# Designing a minibinder against chromophore lyase CpcS/CpeS

The target is chromophore lyase CpcS/CpeS from Paulinella.

Target sequence: MNKAETAMMVFPPSSIEDFLSLCTGQWMALCSSFELSKSENNWHSSEKSMITIELSSLEGKFKQVVINTTSNTATTRYFSLDGHFTSEDSSFGQWSFRTDGSLELTWRNLLREEEEHERIWFTKPNLRLCSKITLNPDSTLLEAKFHSEIRRLNQGII

Starting binder sequence: DDDYKVKMSIDLGPFEEDDDPLYVKVSLKLVPKDGSNDVDKVAKLKISIVVEDPDDVKDVVKEKLKELLKALKDNKKLRKVVKKLLKKFD

Predicted structure:
């Protein structure tokens, strides 16, 4: 029997806590990036990455750490139950958990005056999808990124 | 619209190591039937996914195309390309 870490997770998730819990673990990710201001031959690319997502509670908030072990970078977000989140770079934004089980995030990068929209959802407990778009203040698209991610099971068992 | 054909290729392989789950690369291209070269940006779209179950390939590609279509509200040319590709998966 595979000792998959997600076997007893609630699916589809019905709350922000259940959703963030389902995000935890190790993921093999492929990102497709589209930058529409680039030349016609170089406007899209894709990259592989290995992702670890950790979750903990901190002062009535959910602290999520996303570690990209391929690039050795990390992002930390603090989710409040009132529909707001902050990140380690002092950005703040809003989250909305949708009835279809997806999580939507919106924030504004104040230094670059760019609006970021991110949607994260699962088609299965072990298949995680993410889209992120970056907009100018005039709402024109600068960049779109799309991830497909599969949970790394403890394959040392198999 | 009717002057293009869709070319699709699928590559399979392990993600990084031989024991890893399958890496699936789906390349979708609109190729002008008249040989024009001014549609490279419109004609080429690579969608790379990682799946365990090959039965998920169609659904994941379709979801990525739908999300891209939402992002392209202001780009009529690319929206046409993405819509045509989506019909391929219906």
């Amino acid at each position: 029997m595979n000792k998959a870490e997600t076997a007893m997770m609630v699916f589809p998730p019905s709350s922000i806590e259940d959703f963030l819990s389902l995000c935890t673990g190790q993921w093999m990710a492929l990102c497709s990036s589209f930058e529409l201001s680039k030349s016609e031959n170089n406007w899209h690319s894709s990259e592989k990455s290995m992702i670890t997502i950790e979750l903990s509670s901190l002062e009535g908030k959910f602290k999520q750490v996303v570690i990209n072990t391929t690039s050795n970078t990390a992002t930390t977000r603090y989710f409040s139950l009132d529909g707001h989140f902050t990140s380690e770079d002092s950005s703040f934004g809003q989250w909305s958990f949708r009835t279809d089980g997806s999580l939507e995030l919106t924030w504004r990068n104040l230094l670059r005056e760019e609006e970021e929209h991110e949607r994260i959802w699962f088609t299965k407990p072990n298949l995680r999808l993410c889209s992120k778009i970056t907009l100018n203040p005039d709402s024109t698209l600068l960049e779109a990124k799309f991830h497909s991610e599969i949970r790394r099971l403890n394959q040392g068992i198999i | 619209d009717d002057d293009y054909k869709v070319k699709m290729s699928i590559d399979l392989g392990p993600f990084e190591e031989d024991d890893d789950p399958l890496y699936v690369k789906v390349s979708l291209k609109l190729v002008p039937k008249d040989g024009s070269n001014d549609v490279d940006k419109v004609a080429k779209l690579k969608i790379s996914i990682v799946v365990e179950d090959p039965d998920d390939v169609k659904d994941v590609v379709k979801e990525k195309l739908k999300e891209l279509l939402k992002a392209l509200k202001d780009n009529k040319k690319l929206r046409k390309v993405v819509k045509k590709l989506l019909k391929k998966f219906d």

Nothing here was measured in the laboratory: all structures and all effects on binding are computed predictions.

## Step 1: F15E

The modelled interaction gets weaker. In the parent sequence, binder loop residue F15 rests against the target's M28, A29 and K48 and makes a backbone hydrogen bond to K48. With glutamate, the binder cannot be placed reliably. A charged group is probably a poor substitute for a ring on this largely nonpolar patch.

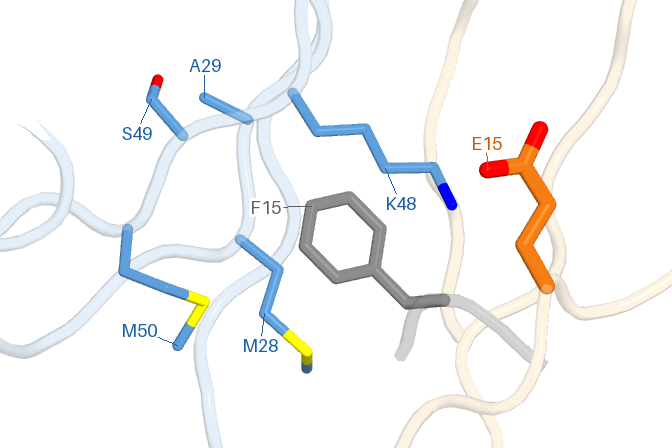
F15E, overlaid on the parent's pose near target M28, A29, K48, S49 and M50, with the old side chain gray, the new one orange and target residues blue. Each close-up shows one of several predicted models, with close polar atoms joined by dashes; the text follows the consensus of the predictions, so the two can differ.

## Step 2: S48R

This change is predicted to be harmful. S48, on the binder's third strand, sits against target L30 and hydrogen-bonds to target S46. The arginine variant has no dependable bound structure, perhaps because a long, positive side chain does not fit where serine does.

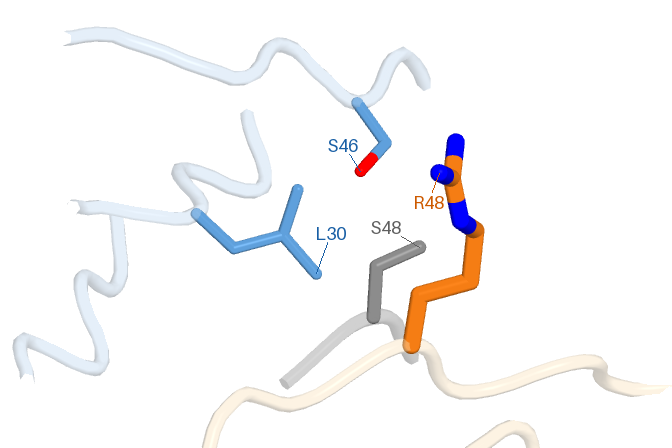
S48R beside target L30 and S46.

## Step 3: E67K

Predicted binding is greatly reduced. E67, in the binder's first helix, forms a salt bridge with target R119, hydrogen-bonds to S131 and lies against W121 and F146. With lysine, the model finds no convincing arrangement of the pair. Reversing the charge likely turns attraction to R119 into repulsion, especially as the binder's K70 already places a positive charge nearby.

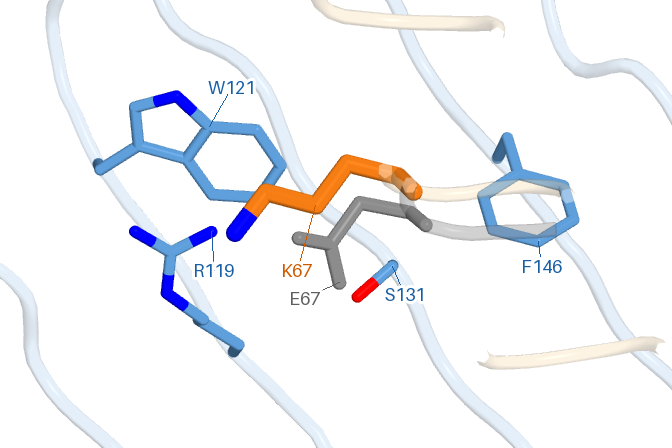
E67K, overlaid on the parent's pose, with target R119, W121, S131 and F146.

## Step 4: S48I

The variant is a poorer predicted binder, and its position on the target is uncertain. Isoleucine might seem a good partner for target L30, but it is branched and cannot make serine's side-chain hydrogen bond to target S46. Either difference could matter.

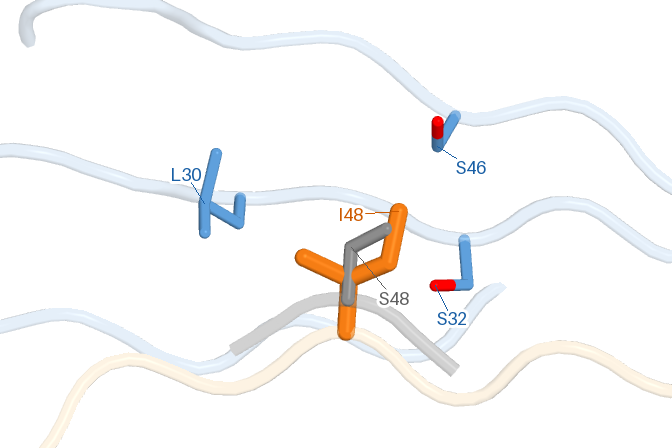
S48I among target L30, S32 and S46.

## Step 5: S48W

Tryptophan also weakens the modelled interaction, leaving no trustworthy complex. Together with arginine and isoleucine, it suggests that the space by target L30 and S46 favors a short, polar side chain. The parent sequence keeps its serine.

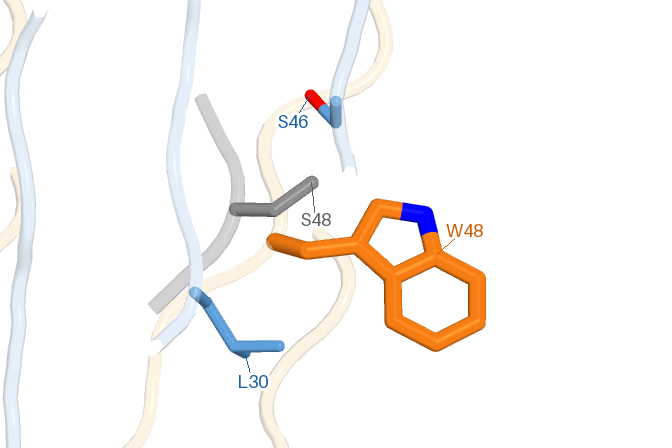
S48W next to target L30 and S46.

## Step 6: E63R

Predicted binding is reduced. E63, in the binder's first helix, leans on target W121 and L129, whereas the arginine variant cannot be docked with confidence. Glutamate has no salt bridge to lose here, so the trouble may be arginine's length, or its positive charge on a helix that faces target R119 and K124.

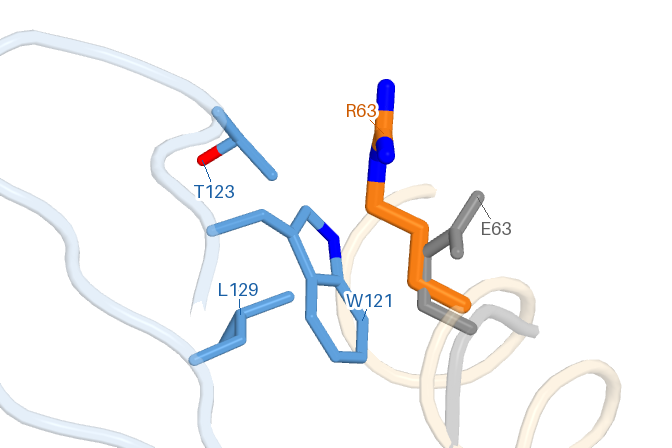
E63R with target W121, T123 and L129.

## Step 7: E63H

This change is predicted to be harmless, though it brings no gain. Histidine keeps the contact with target L129 but not with W121. Elsewhere, binder D56 stops packing against target K124, and binder E67 loses its salt bridge to R119 and its contact with W121.

Position 63 apparently tolerates a mostly neutral ring better than arginine. The result also suggests that E67K did more than remove a salt bridge. The parent sequence stays as it is.

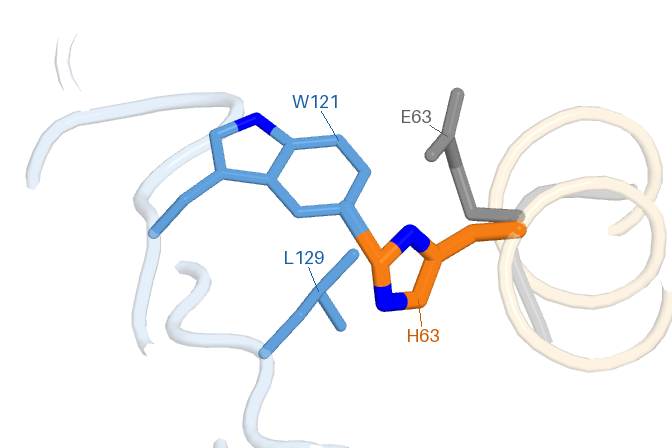
E63H near target W121 and L129.

## Step 8: I49W, E52Q, E67K and A71G

Together these changes make a much poorer predicted binder, with no reliable placement. In the parent, strand residue I49 grazes target L30 and S148, loop residue E52 lies against I150, and helix residue A71 just reaches I133, L141 and A144. E67K was very damaging alone and could account for the result. Tryptophan adds bulk and glycine can loosen a helix, but the other changes cannot be judged separately.

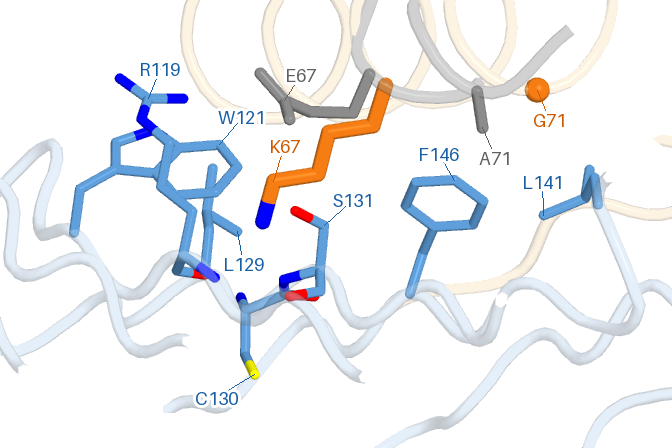
E67K and A71G, overlaid on the parent's pose, with target R119, W121, L129, C130, S131, L141 and F146.

## Step 9: S48D, I49P, V51H and D74E

The modelled interaction gets weaker, and the bound geometry becomes doubtful. Besides S48 with its hydrogen bond to target S46, the set replaces binder residues that make only glancing contact: I49 with target L30 and S148, V51 with I150, and loop residue D74 with S139 and T140. Proline is a plausible cause, since it lacks a backbone NH and tends to disrupt strands, but no single change is isolated.

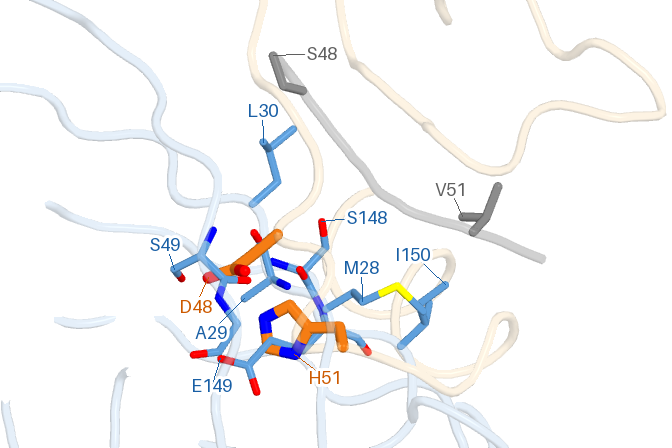
S48D and V51H, overlaid on the parent's pose, with target M28, A29, L30, S49, M50, S148, E149 and I150.

## Step 10: L45Q

Glutamine here is predicted to be harmful. L45, on the binder's third strand, nestles against target F34 and W43, and without it the model does not settle on a binding mode. These aromatic residues probably prefer a hydrocarbon neighbor to a polar amide.

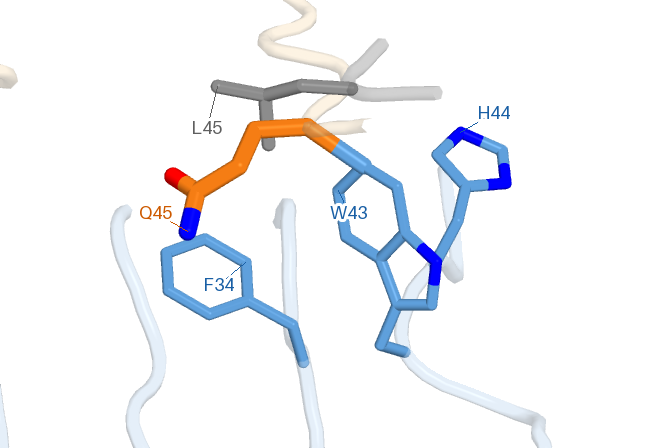
L45Q beside target F34, W43 and H44.

## Step 11: L72R

Predicted binding drops. L72, in the binder's first helix, only brushes target L36, yet the arginine variant yields no credible complex. So light a contact hardly explains the loss. A long, charged side chain may disturb the binder's own packing or sit badly among nonpolar neighbors.

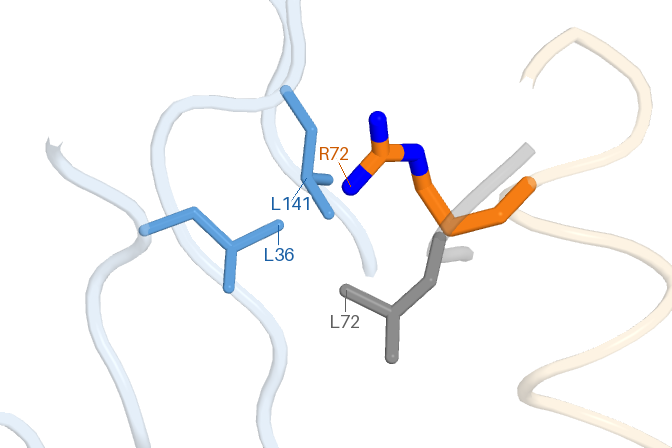
L72R near target L36 and L141.

## Step 12: L72I

Predicted binding is essentially unchanged. Isoleucine has no lasting contact with the target, and binder L78 loses its contact with target W43. Compared with arginine, this suggests that staying nonpolar matters more at position 72 than touching target L36. The change is not carried forward.

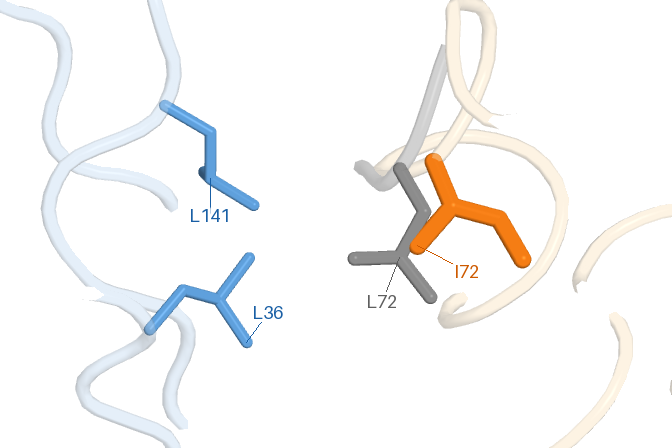
L72I with target L36 and L141.

## Step 13: K44M

The result is a poorer predicted binder whose placement is unresolved. K44, on the binder's third strand, makes a backbone hydrogen bond to target H44. Methionine has the same backbone, so this contact does not explain the outcome.

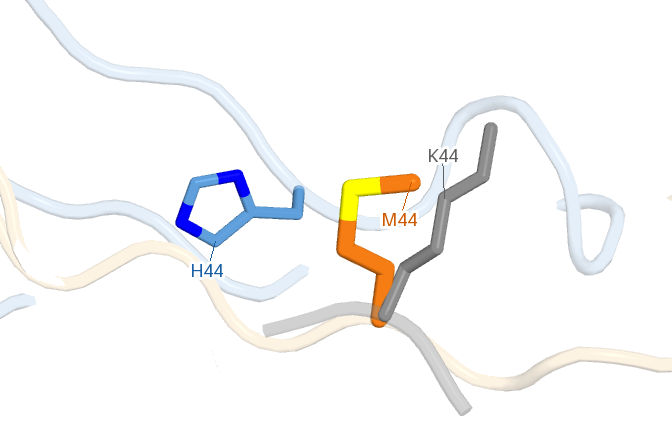
K44M beside target H44.

## Step 14: K64L

The modelled interaction gets much stronger. In the binder's first helix, K64 hydrogen-bonds to target S32 and to the backbone of F146, while also lying against F146. Leucine gives up the hydrogen bonds and keeps the packing. Binder E63 gains a hydrogen bond to target W121, while binder D53 loses its salt bridge to K124 and D56 no longer packs against that lysine.

Burying a charge means stripping away its water, and hydrogen bonds do not always repay that cost. Leucine likely suits the aromatic surface because it covers it without this penalty. The K64L variant becomes the parent sequence.

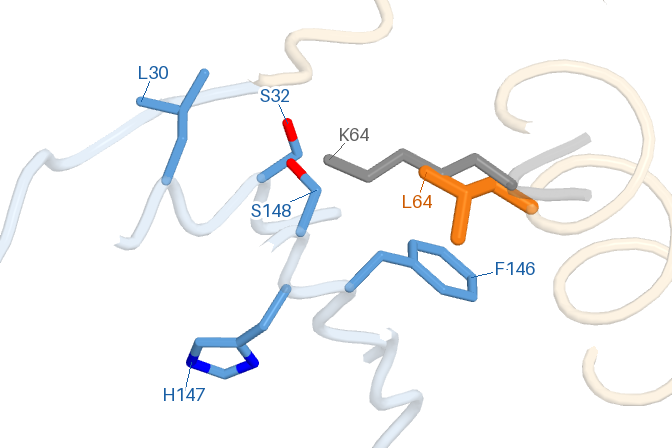
K64L among target L30, S32, F146, H147 and S148.

## Step 15: D56W

Against the new parent, predicted binding is reduced. D56, in the binder's first helix, forms a salt bridge with target K124 and touches L127. Tryptophan lies against K124, L127 and I150, but the salt bridge is gone and the binder shifts.

Binder K44 now touches target W43, K46 makes a backbone hydrogen bond with S33, and I49 meets S148. Meanwhile, binder F15 loses target A29 and its hydrogen bond to K48, and Y23 also leaves K48. The new contacts apparently do not make up for the lost charge pair and the displacement.

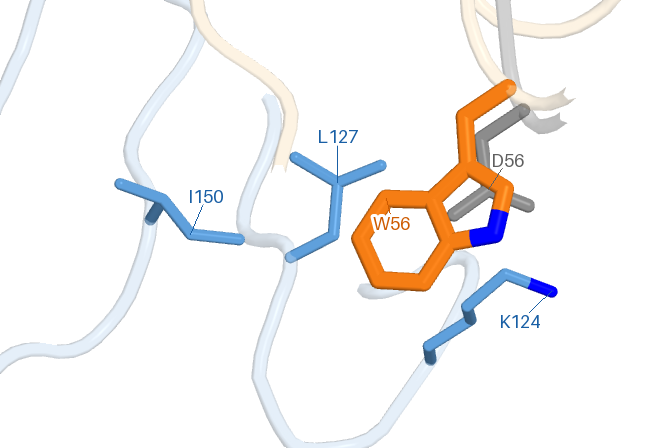
D56W with target K124, L127 and I150.

## Step 16: Y23F

Removing the hydroxyl is predicted to be harmless. Y23, on the binder's second strand, rests on target K48, and phenylalanine touches both K48 and M28. However, binder F15 loses its contacts with target M28 and A29 and its backbone hydrogen bond to K48. Gains and losses may roughly cancel, and the parent sequence is kept.

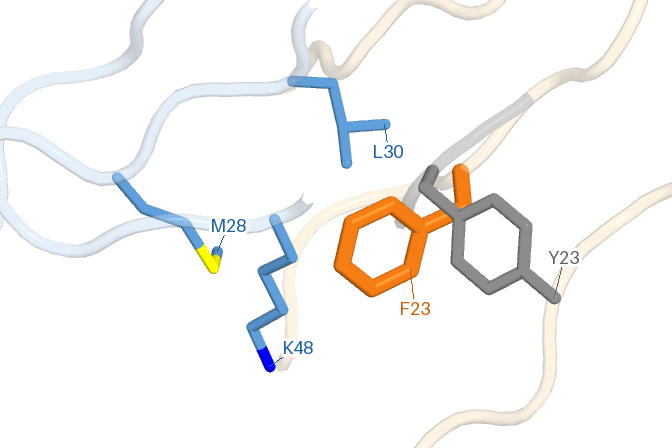
Y23F near target M28, L30 and K48.

## Step 17: Y23E, S48D, E63D and L78K

This combination is a better predicted binder. Where Y23 simply rested on target K48, E23 adds a salt bridge and reaches M28. Binder D48 retains the contact with target L30 and the backbone hydrogen bond to S32 that serine makes in the current parent, and also packs against and hydrogen-bonds to S46.

Binder D63 lies against target W121, giving up glutamate's hydrogen bond to it and the contact with L129. In the second helix, K78 skims target L36, K38 and W43, where leucine skimmed only L36. Elsewhere, binder V50 gains contact with target M28, V60 with L129 and L64 with W121, while F15 loses M28, A29 and its hydrogen bond to K48.

Acidic groups near target K48 and S46 are a reasonable explanation, but no change can be credited alone. S48D also appeared in the weaker variant of step 9, so its effect may depend on what accompanies it. All four changes enter the parent sequence.

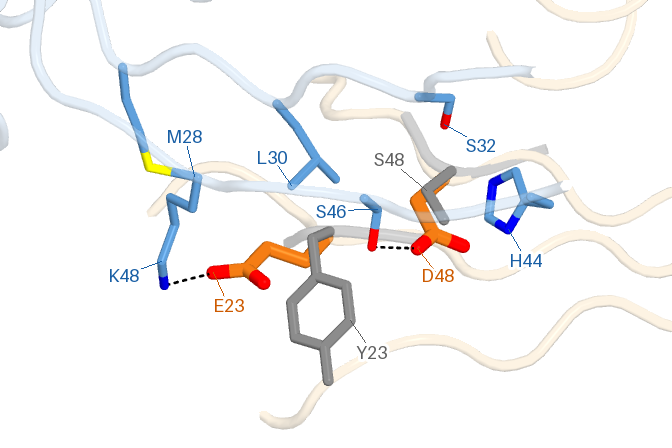
S48D and Y23E with target M28, L30, S32, H44, S46 and K48.

## Step 18: L12V

Predicted binding is improved. Position 12 lies on the binder's first strand, and neither leucine nor valine makes a persistent contact with the target. Binder F15 nevertheless regains target M28, A29 and the backbone hydrogen bond to K48, while binder E23 and V50 let go of M28. The effect is presumably indirect: the smaller, strand-favoring valine may help position the F15 loop. This change is kept.

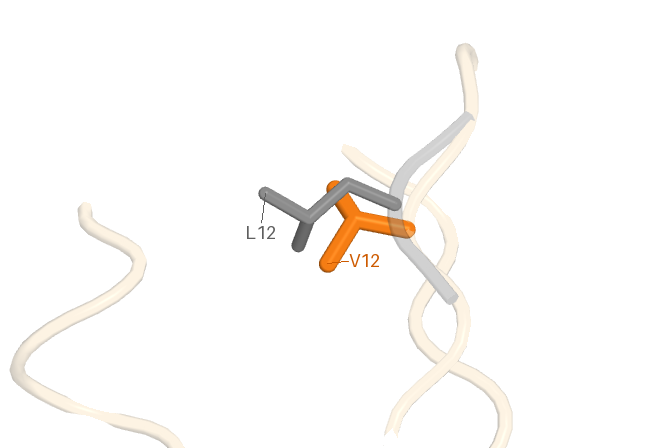
L12V, with no target residue close enough to be drawn.

## The resulting design

The best design carries L12V, Y23E, S48D, E63D, K64L and L78K. It is a much better predicted binder than the starting sequence, and its interface is modelled with confidence.

Final binder sequence: DDDYKVKMSIDVGPFEEDDDPLEVKVSLKLVPKDGSNDVDKVAKLKIDIVVEDPDDVKDVVKDLLKELLKALKDNKKKRKVVKKLLKKFD

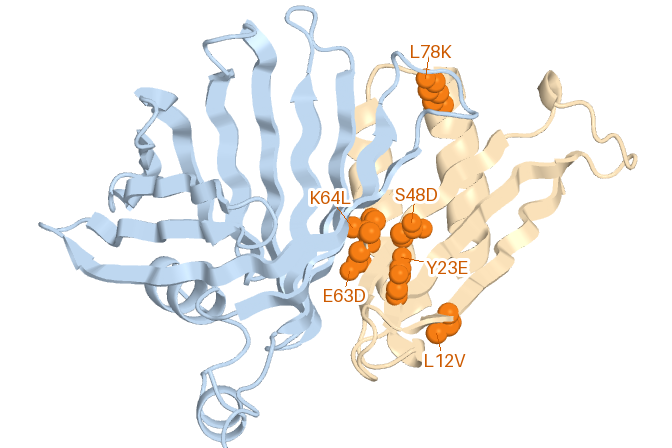
The whole final complex, with the target pale blue, the binder pale orange and the side chains that differ from the start as orange spheres.

## What this target wants from a binder

The predictions favor nonpolar side chains over the target's aromatic and aliphatic patches. The clearest case is leucine at binder position 64, against target W121 and F146. Binder F15 covers target M28, A29 and L30, and L45 meets W43. Binder V50, V60 and L68 add packing that no step tests directly, and backbone hydrogen bonds tie the third strand to target S32, H44 and S148.

Around this packing, the predictions favor acidic residues facing the target's positive charges: E67 at R119, D56 at K124 and, with less direct evidence, E23 at K48. Binder position 48 appears to need a short, polar residue that can hydrogen-bond to target S46. Behind the interface, valine is preferred to leucine at binder position 12.

The binder changes that the predictions disfavor are lysine at 67, arginine at 63 or 72, arginine, isoleucine or tryptophan at 48, tryptophan at 56, methionine at 44, and polar replacements such as F15E and L45Q.